# Design review: a minibinder against SdhE

The target was the FAD assembly factor SdhE from Salinisphaera, possibly a single domain of the full protein.

Target sequence: MQAGFFDGMDHGPMGPIGAGPSMRDKMSELRRVRWLCRRGMKELDVLLDRFVTAEYDGLSEQEHAALISLLRREDPDLWYLVMGRMPADDPVEESLLGRIRQFESTQR

Starting binder, 81 residues: EPEEEEEFYRIFDKMEEFFDKFLEKNRKKYGDNESYLSGSGYKFFRRAQREIDELMDNKDATLEDARKLFEKVKKEKEKIQ

Structure prediction before any mutation:
Amino acid sequence: MQAGFFDGMDHGPMGPIGAGPSMRDKMSELRRVRWLCRRGMKELDVLLDRFVTAEYDGLSEQEHAALISLLRREDPDLWYLVMGRMPADDPVEESLLGRIRQFESTQR
Amino acid sequence: EPEEEEEFYRIFDKMEEFFDKFLEKNRKKYGDNESYLSGSGYKFFRRAQREIDELMDNKDATLEDARKLFEKVKKEKEKIQ
């Protein structure tokens, strides 16, 4: 442990150790999606959280990529898409939007 | 490696908590409406959100990268306040 206890700047940097992909992959999958779902608008945050909680585990790889694409949009555009005021051009995105909209008030 | 994995998760937990508090304050200050979307607080949050997402997606990211990012976002928040 000569290399590990000298102080926080001790031995070599952490860079080589950060190549633990299985931990990063597991964390980045669900946590990344939940992180991107935080928009700061209460209605949108609740709607997205309900959808992810219910359906994330069942998403195909194509659906996952489409979800990420939707979540990277700016909130005015994402809000209009979720409210059904405009369609998405991508059919996979539009299918996801239809499923997201079902978590609005229908879960009562 | 388990202790590094655990510390890596703790940094993300802290960043998430930091921004949950930030967002709650913004909702109280500006309300839950679209007008806050043009403010510097929202722009700061979205920039930080992108950087944190990129860190989560980067399989070469180190524990030190996460620590540096958290310090950077804390300093950036002080400039807004």

The site was rich in arginine. A helical stretch of the target presented Arg31 and Arg32 beside the hydrophobic Trp35 and Leu36, then ran into a loop from Arg38 to Met41. The target's Arg24, Lys42, Glu43, Asp45, Arg72 and Asp75 completed the surface, which the binder met with two helices and the segment connecting them.

All structures, and all judgments of whether binding rose, fell or held, were computed rather than measured. Each design was made from and compared with the best one so far, called the parent.

## Around the target's Trp35

Design 1, F19W, came out behind the parent in the prediction. In the binder's first helix, Phe19 had rested against the target's Trp35, and the larger tryptophan did the same. Binder Asp57 gained a salt bridge to target Arg72, but binder Met56 lost its packing on Trp35, and binder Asp53 its packing on target Arg32. The extra bulk may have unsettled the neighboring helix.

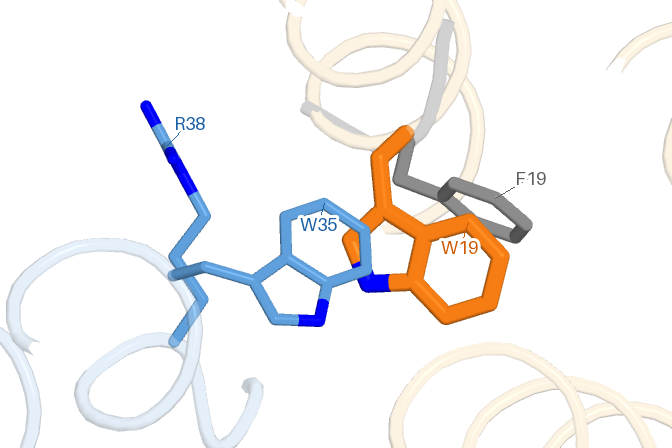
F19W beside target Trp35 and Arg38, with the old side chain gray, the new one orange and target residues blue. Dashes in these pictures mark polar contacts in a single prediction; the discussion ignores those that don't recur across predictions.

Design 2 combined Y9D and Q49H, and predicted binding was improved. In the first helix, Tyr9 had lain against the target's Met27 and Arg31, whereas aspartate formed a salt bridge with Arg31. In the second helix, His49 kept glutamine's packing on target Trp35 and Leu36 and its hydrogen bonds to the backbone of Trp35 and Arg38, losing that to Leu36. The pose shifted, bringing binder Glu5 onto target Arg24. Better charge pairing or a more rigid polar side chain could have helped, and both substitutions were carried forward.

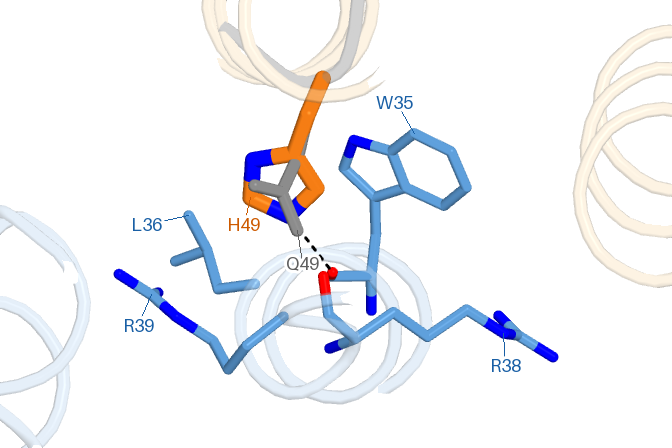
Q49H with target Trp35, Leu36, Arg38 and Arg39, the old binder overlaid on the new pose.

With L23I and I52A, design 3 had reduced predicted binding. Binder position 23 still touched the target's Gly40, position 52 still touched its Trp35, and binder Met15 also reached that tryptophan. The contacts did not explain the decline, although alanine offers an indole ring much less hydrophobic surface than isoleucine does.

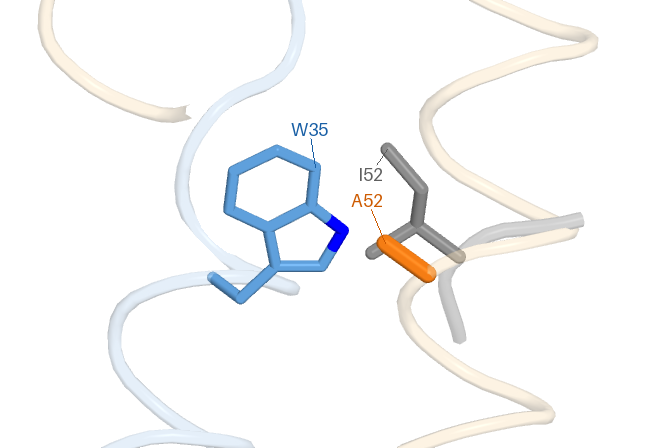
I52A next to target Trp35.

## The connecting segment and the target's Gly40

Design 4 carried D32S and Y36F and left predicted binding essentially unchanged, so the parent stayed. Binder Asp32 had only grazed the target's Lys42, and serine made no lasting contact. Removing the hydroxyl of binder Tyr36 replaced a hydrogen bond to the backbone of target Gly40 with simple packing. In the shifted pose, binder Asn33 met target Met41, perhaps offsetting the loss.

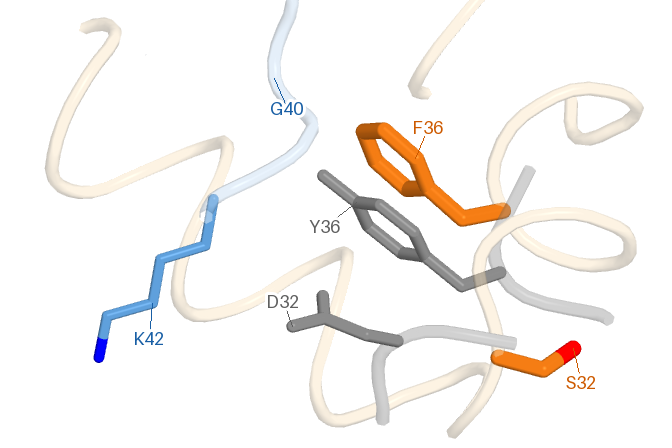
Y36F and D32S with target Gly40 and Lys42.

R27Y alone put design 5 ahead in the prediction, and it became the parent. In a binder loop, Arg27 had hydrogen-bonded to the backbone of target Gly40 and leaned on Lys42. Tyrosine lay across the target's Gly40, Met41 and Lys42 and hydrogen-bonded to its Asp45. A flat ring with a polar tip probably suited this surface better than a positive charge beside a lysine. The gain came despite a shift in pose that cost polar contacts, including the salt bridge from binder Glu16 to target Arg38.

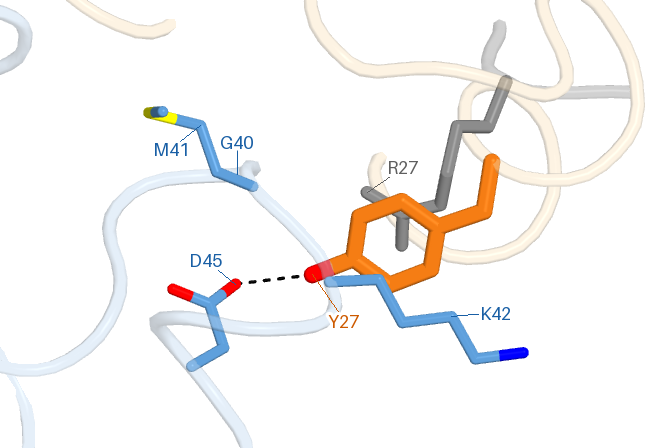
R27Y with target Gly40, Met41, Lys42 and Asp45.

## The binder's second helix

Design 6, with E5Q and H49L, fell far behind in the prediction. Binder Gln5 stayed against the target's Arg24 but lacked glutamate's salt bridge. Binder Leu49 retained only packing on target Trp35, giving up histidine's contact with Leu36 and its hydrogen bonds to the target backbone. Leaving those backbone groups without a partner was a plausible cost, though this pair alone could not apportion the loss.

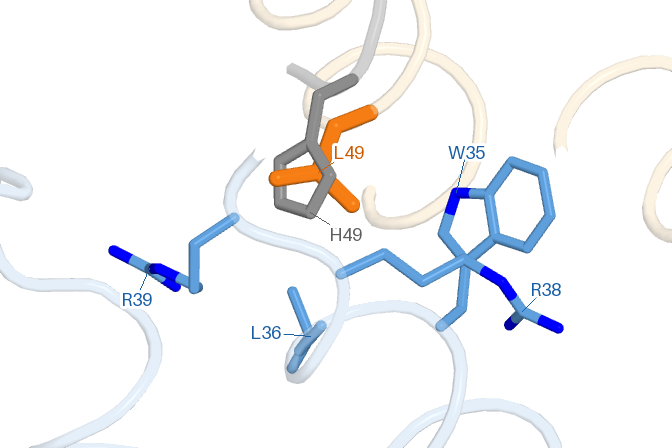
H49L with target Trp35, Leu36, Arg38 and Arg39.

D53M and M56E together greatly reduced predicted binding in design 7. Binder Asp53 had formed salt bridges with the target's Arg32 and Arg72, while methionine merely packed against Arg32, Trp35 and Leu36. Binder Met56 had spanned target Arg31, Arg32 and Trp35, while glutamate touched only Arg32. The acid and the hydrophobic group had in effect traded places along the helix, and the target apparently favored the original order.

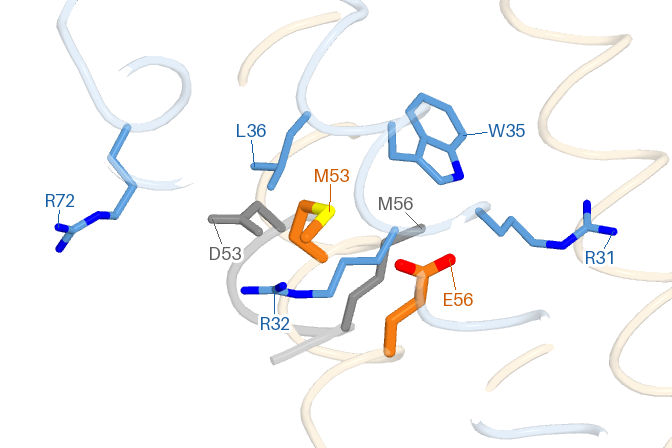
D53M and M56E with target Arg31, Arg32, Trp35, Leu36 and Arg72.

Design 8 paired F45Y with D53F and came out far behind in the prediction. Binder Phe45 had covered the target's Arg38, Arg39 and Gly40. Tyrosine added a hydrogen bond to the Arg38 backbone but packed on that residue alone. Binder Phe53 lay on target Trp35 and Leu36, without aspartate's salt bridges. Either the reduced loop coverage or the missing charge could have been responsible.

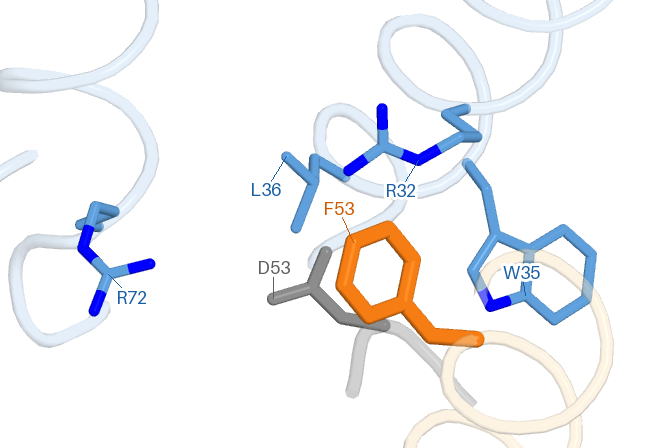
D53F with target Arg32, Trp35, Leu36 and Arg72.

## The target's loop and flanking arginines

Predicted binding was reduced in design 9, which carried D13E and N33I. Binder Asp13 had paired with the target's Arg31, but the longer glutamate found no stable partner despite having the same charge. Binder position 33 went from brushing target Glu43 to resting on Met41. The pose moved as well, drawing binder Tyr27 off target Gly40 and Lys42, and binder Phe19 off Trp35.

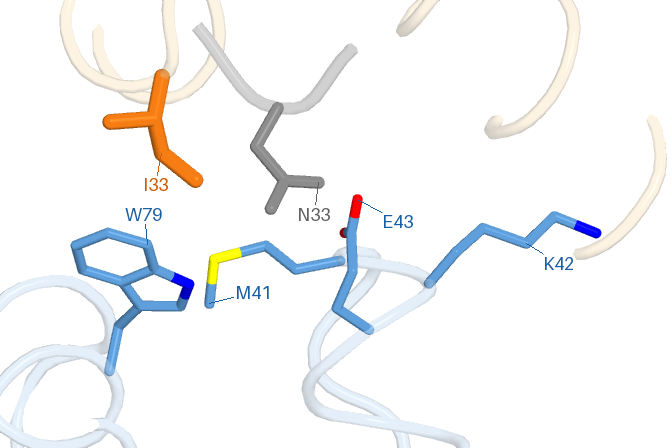
N33I with target Met41, Lys42, Glu43 and Trp79.

The single substitution F45V left design 10 far behind in the prediction. Where the binder's phenylalanine had lain along target Arg38 to Gly40, valine scarcely reached Arg38 and Arg39. The pose shifted, and a hydrogen bond from binder His49 moved from the backbone of target Arg38 to that of Leu36. Hydrophobic character without reach seemed insufficient here.

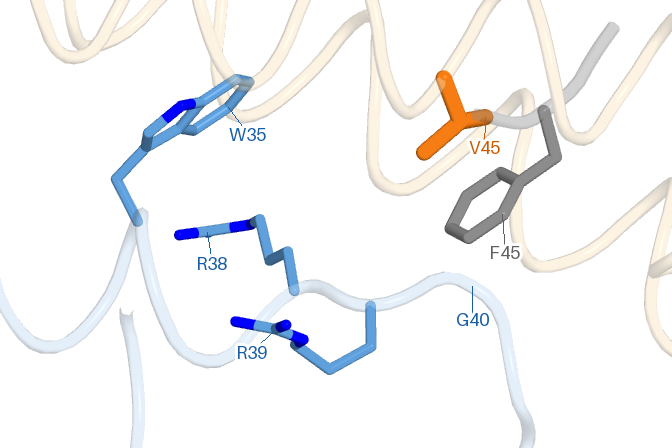
F45V with target Trp35, Arg38, Arg39 and Gly40.

Design 11, with L37Y and D57Y, finished about level with the parent in the prediction and was not kept. Binder Leu37 had made no consistent contact, whereas tyrosine reached the target's Met41. Binder Tyr57 gave up aspartate's salt bridge to target Arg32 while packing on Arg32 and Leu36. In the altered pose, binder Tyr36 and Tyr42 hydrogen-bonded to the target loop, but binder Tyr27 lost its bond to Asp45. Gains and losses may have canceled.

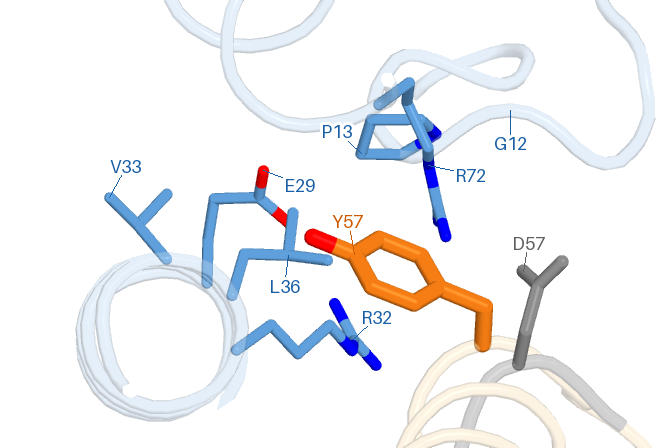
D57Y with nearby target residues, including Arg32, Leu36 and Arg72.

In design 12, F45M reduced predicted binding. Of the target residues that phenylalanine had covered, methionine retained only Arg39. The setback was smaller than with valine, consistent with a long, flexible side chain standing in partly for a broad ring.

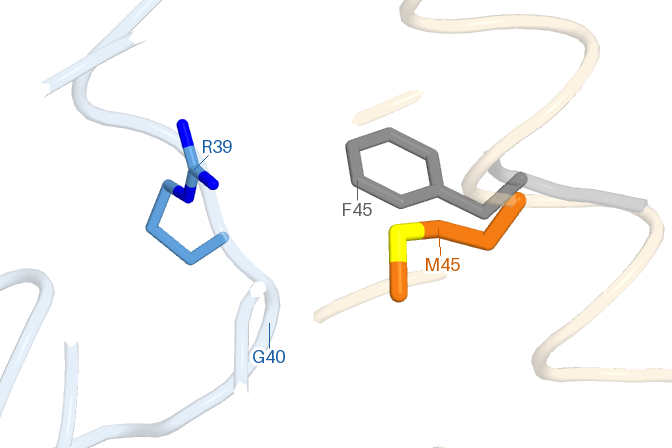
F45M with target Arg39 and Gly40, the old binder overlaid on the new pose.

## The target's helix and adjoining loop

Design 13 introduced D13I and H49Q, and predicted binding dropped sharply. Binder Ile13 hardly met the target's Arg31, with which aspartate had formed a salt bridge. Restoring glutamine at binder position 49 kept the hydrogen bonds to the target backbone and added one to Leu36, but lost histidine's packing on that leucine. Binder Asp32 also came near the like-charged target Glu43. The lost ion pair was a reasonable suspect, but the reversion could also have contributed.

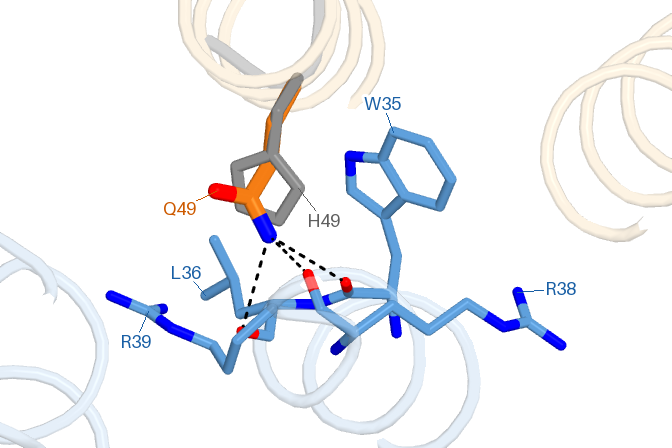
H49Q with target Trp35, Leu36, Arg38 and Arg39, the old binder overlaid on the new pose.

L37Y and I52D placed design 14 far behind the parent in the prediction. Binder Tyr37 again reached target Met41, with the same rearrangement around the loop as in design 11. Binder Asp52 remained against the target's Trp35, putting a carboxylate where isoleucine had offered hydrocarbon. Since L37Y had been tolerated in the earlier pairing, the cost of stripping water from this charge was the likelier explanation.

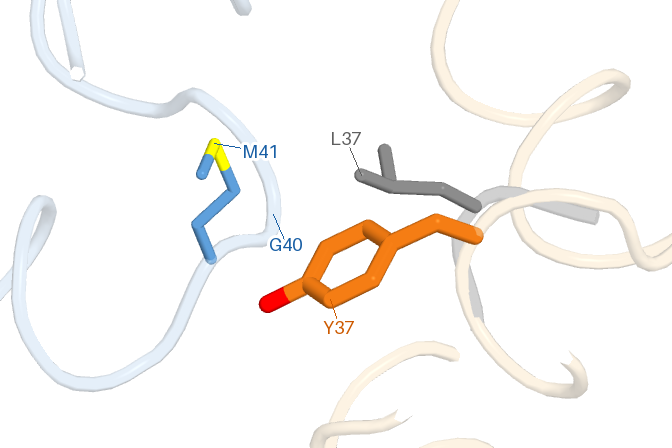
L37Y with target Gly40 and Met41, the old binder overlaid on the new pose.

Design 15, carrying E16I and D57Q, came out ahead in the prediction, and both substitutions passed into the parent. Binder Glu16 had touched the target's Arg31 and Arg38 and formed a salt bridge with the former, while isoleucine packed on Arg31 and Trp35. Binder Gln57 replaced a salt bridge to target Arg32 with a hydrogen bond. Binder Glu5 and Asp9 also gained interactions with target Arg24. Extra hydrophobic cover for Trp35 may have helped, but neither substitution was tested alone.

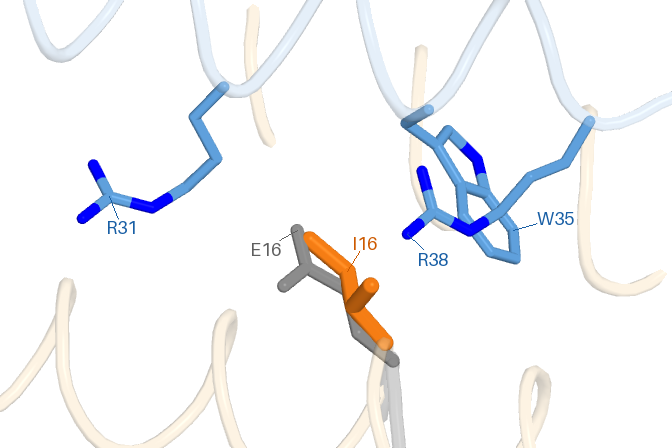
E16I with target Arg31, Trp35 and Arg38.

## Outlying positions and the target's Arg24

For design 16, K28N and L55F, predicted binding was reduced. Neither binder position, one in a strand and the other in the second helix, held a contact with the target before or after. Some contacts slipped elsewhere, including binder Ile16 on target Arg31, so the effect was presumably indirect.

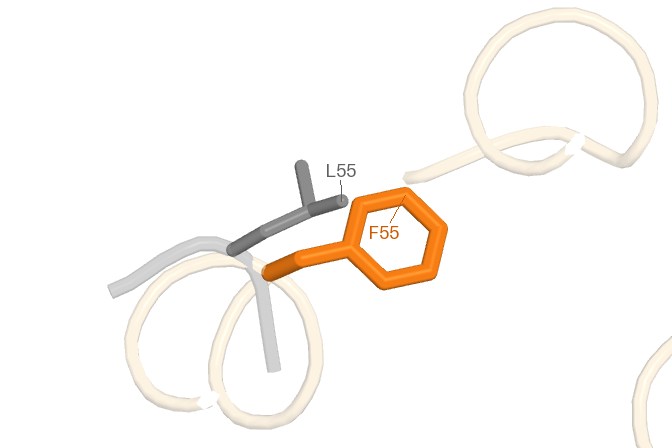
L55F, with no target residue near enough to be drawn.

Design 17 combined E5Q and K14E with no appreciable change in predicted binding, and the parent was retained. Binder position 14 stayed off the interface. Binder Gln5 still lay against the target's Arg24, but the salt bridges to it from binder positions 5 and 9 disappeared. This suggested that pairing with Arg24 was dispensable, and pointed to H49L as the more probable cause of the loss in design 6.

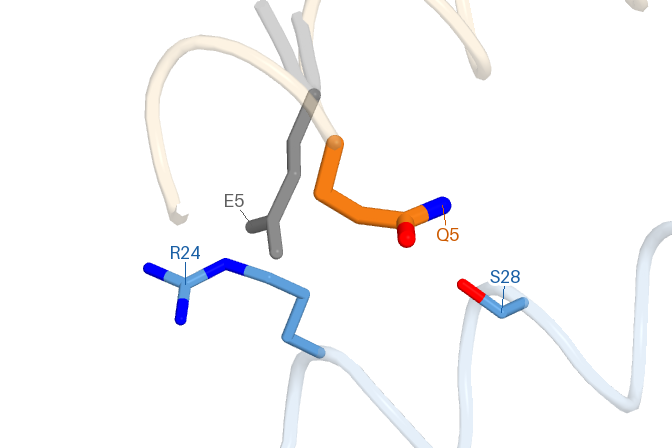
E5Q with target Arg24 and Ser28.

## The whole interface

Design 15 was the best overall and stood far ahead of the start in the prediction, with a confidently modelled interface. It carried Y9D, E16I, R27Y, Q49H and D57Q.

Final sequence: EPEEEEEFDRIFDKMIEFFDKFLEKNYKKYGDNESYLSGSGYKFFRRAHREIDELMQNKDATLEDARKLFEKVKKEKEKIQ

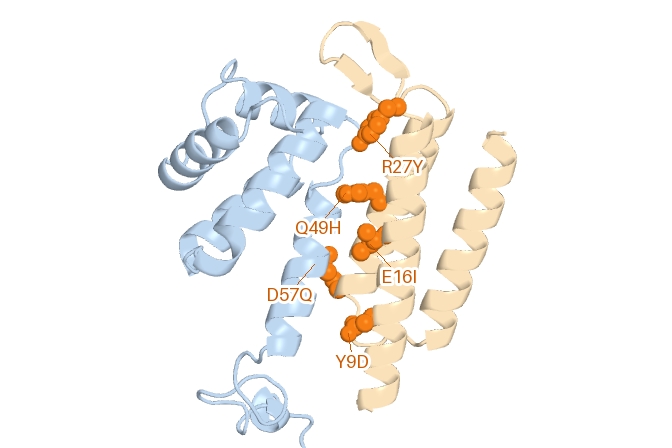
The final complex, with the target pale blue, the binder pale orange and side chains that differ from the start as orange spheres.

The predictions favored aromatic side chains along the target's Arg38 to Lys42 stretch. Binder Tyr27 and Phe45 had the clearest support, because single substitutions tested them. Nearby, binder position 49 appeared to need a side chain able to hydrogen-bond to the target backbone while packing on Trp35 and Leu36, as histidine did.

The remaining preferences rested mostly on paired substitutions and were less certain. The models favored hydrophobic cover for target Trp35 from binder Ile16, Phe19, Ile52 and Met56. Around that patch they favored aspartates at binder positions 9, 13 and 53, facing the target's Arg31 and Arg32. Not every position near an arginine needed an acid, since the best design had neutral residues at 16 and 57.

On this computed evidence, the binder changes to avoid were replacing the ring at 45 with an aliphatic side chain, enlarging Phe19 to tryptophan, shrinking Ile52, placing an acid at 52 or 56, making 49 purely hydrophobic, and giving up Asp13 or Asp53.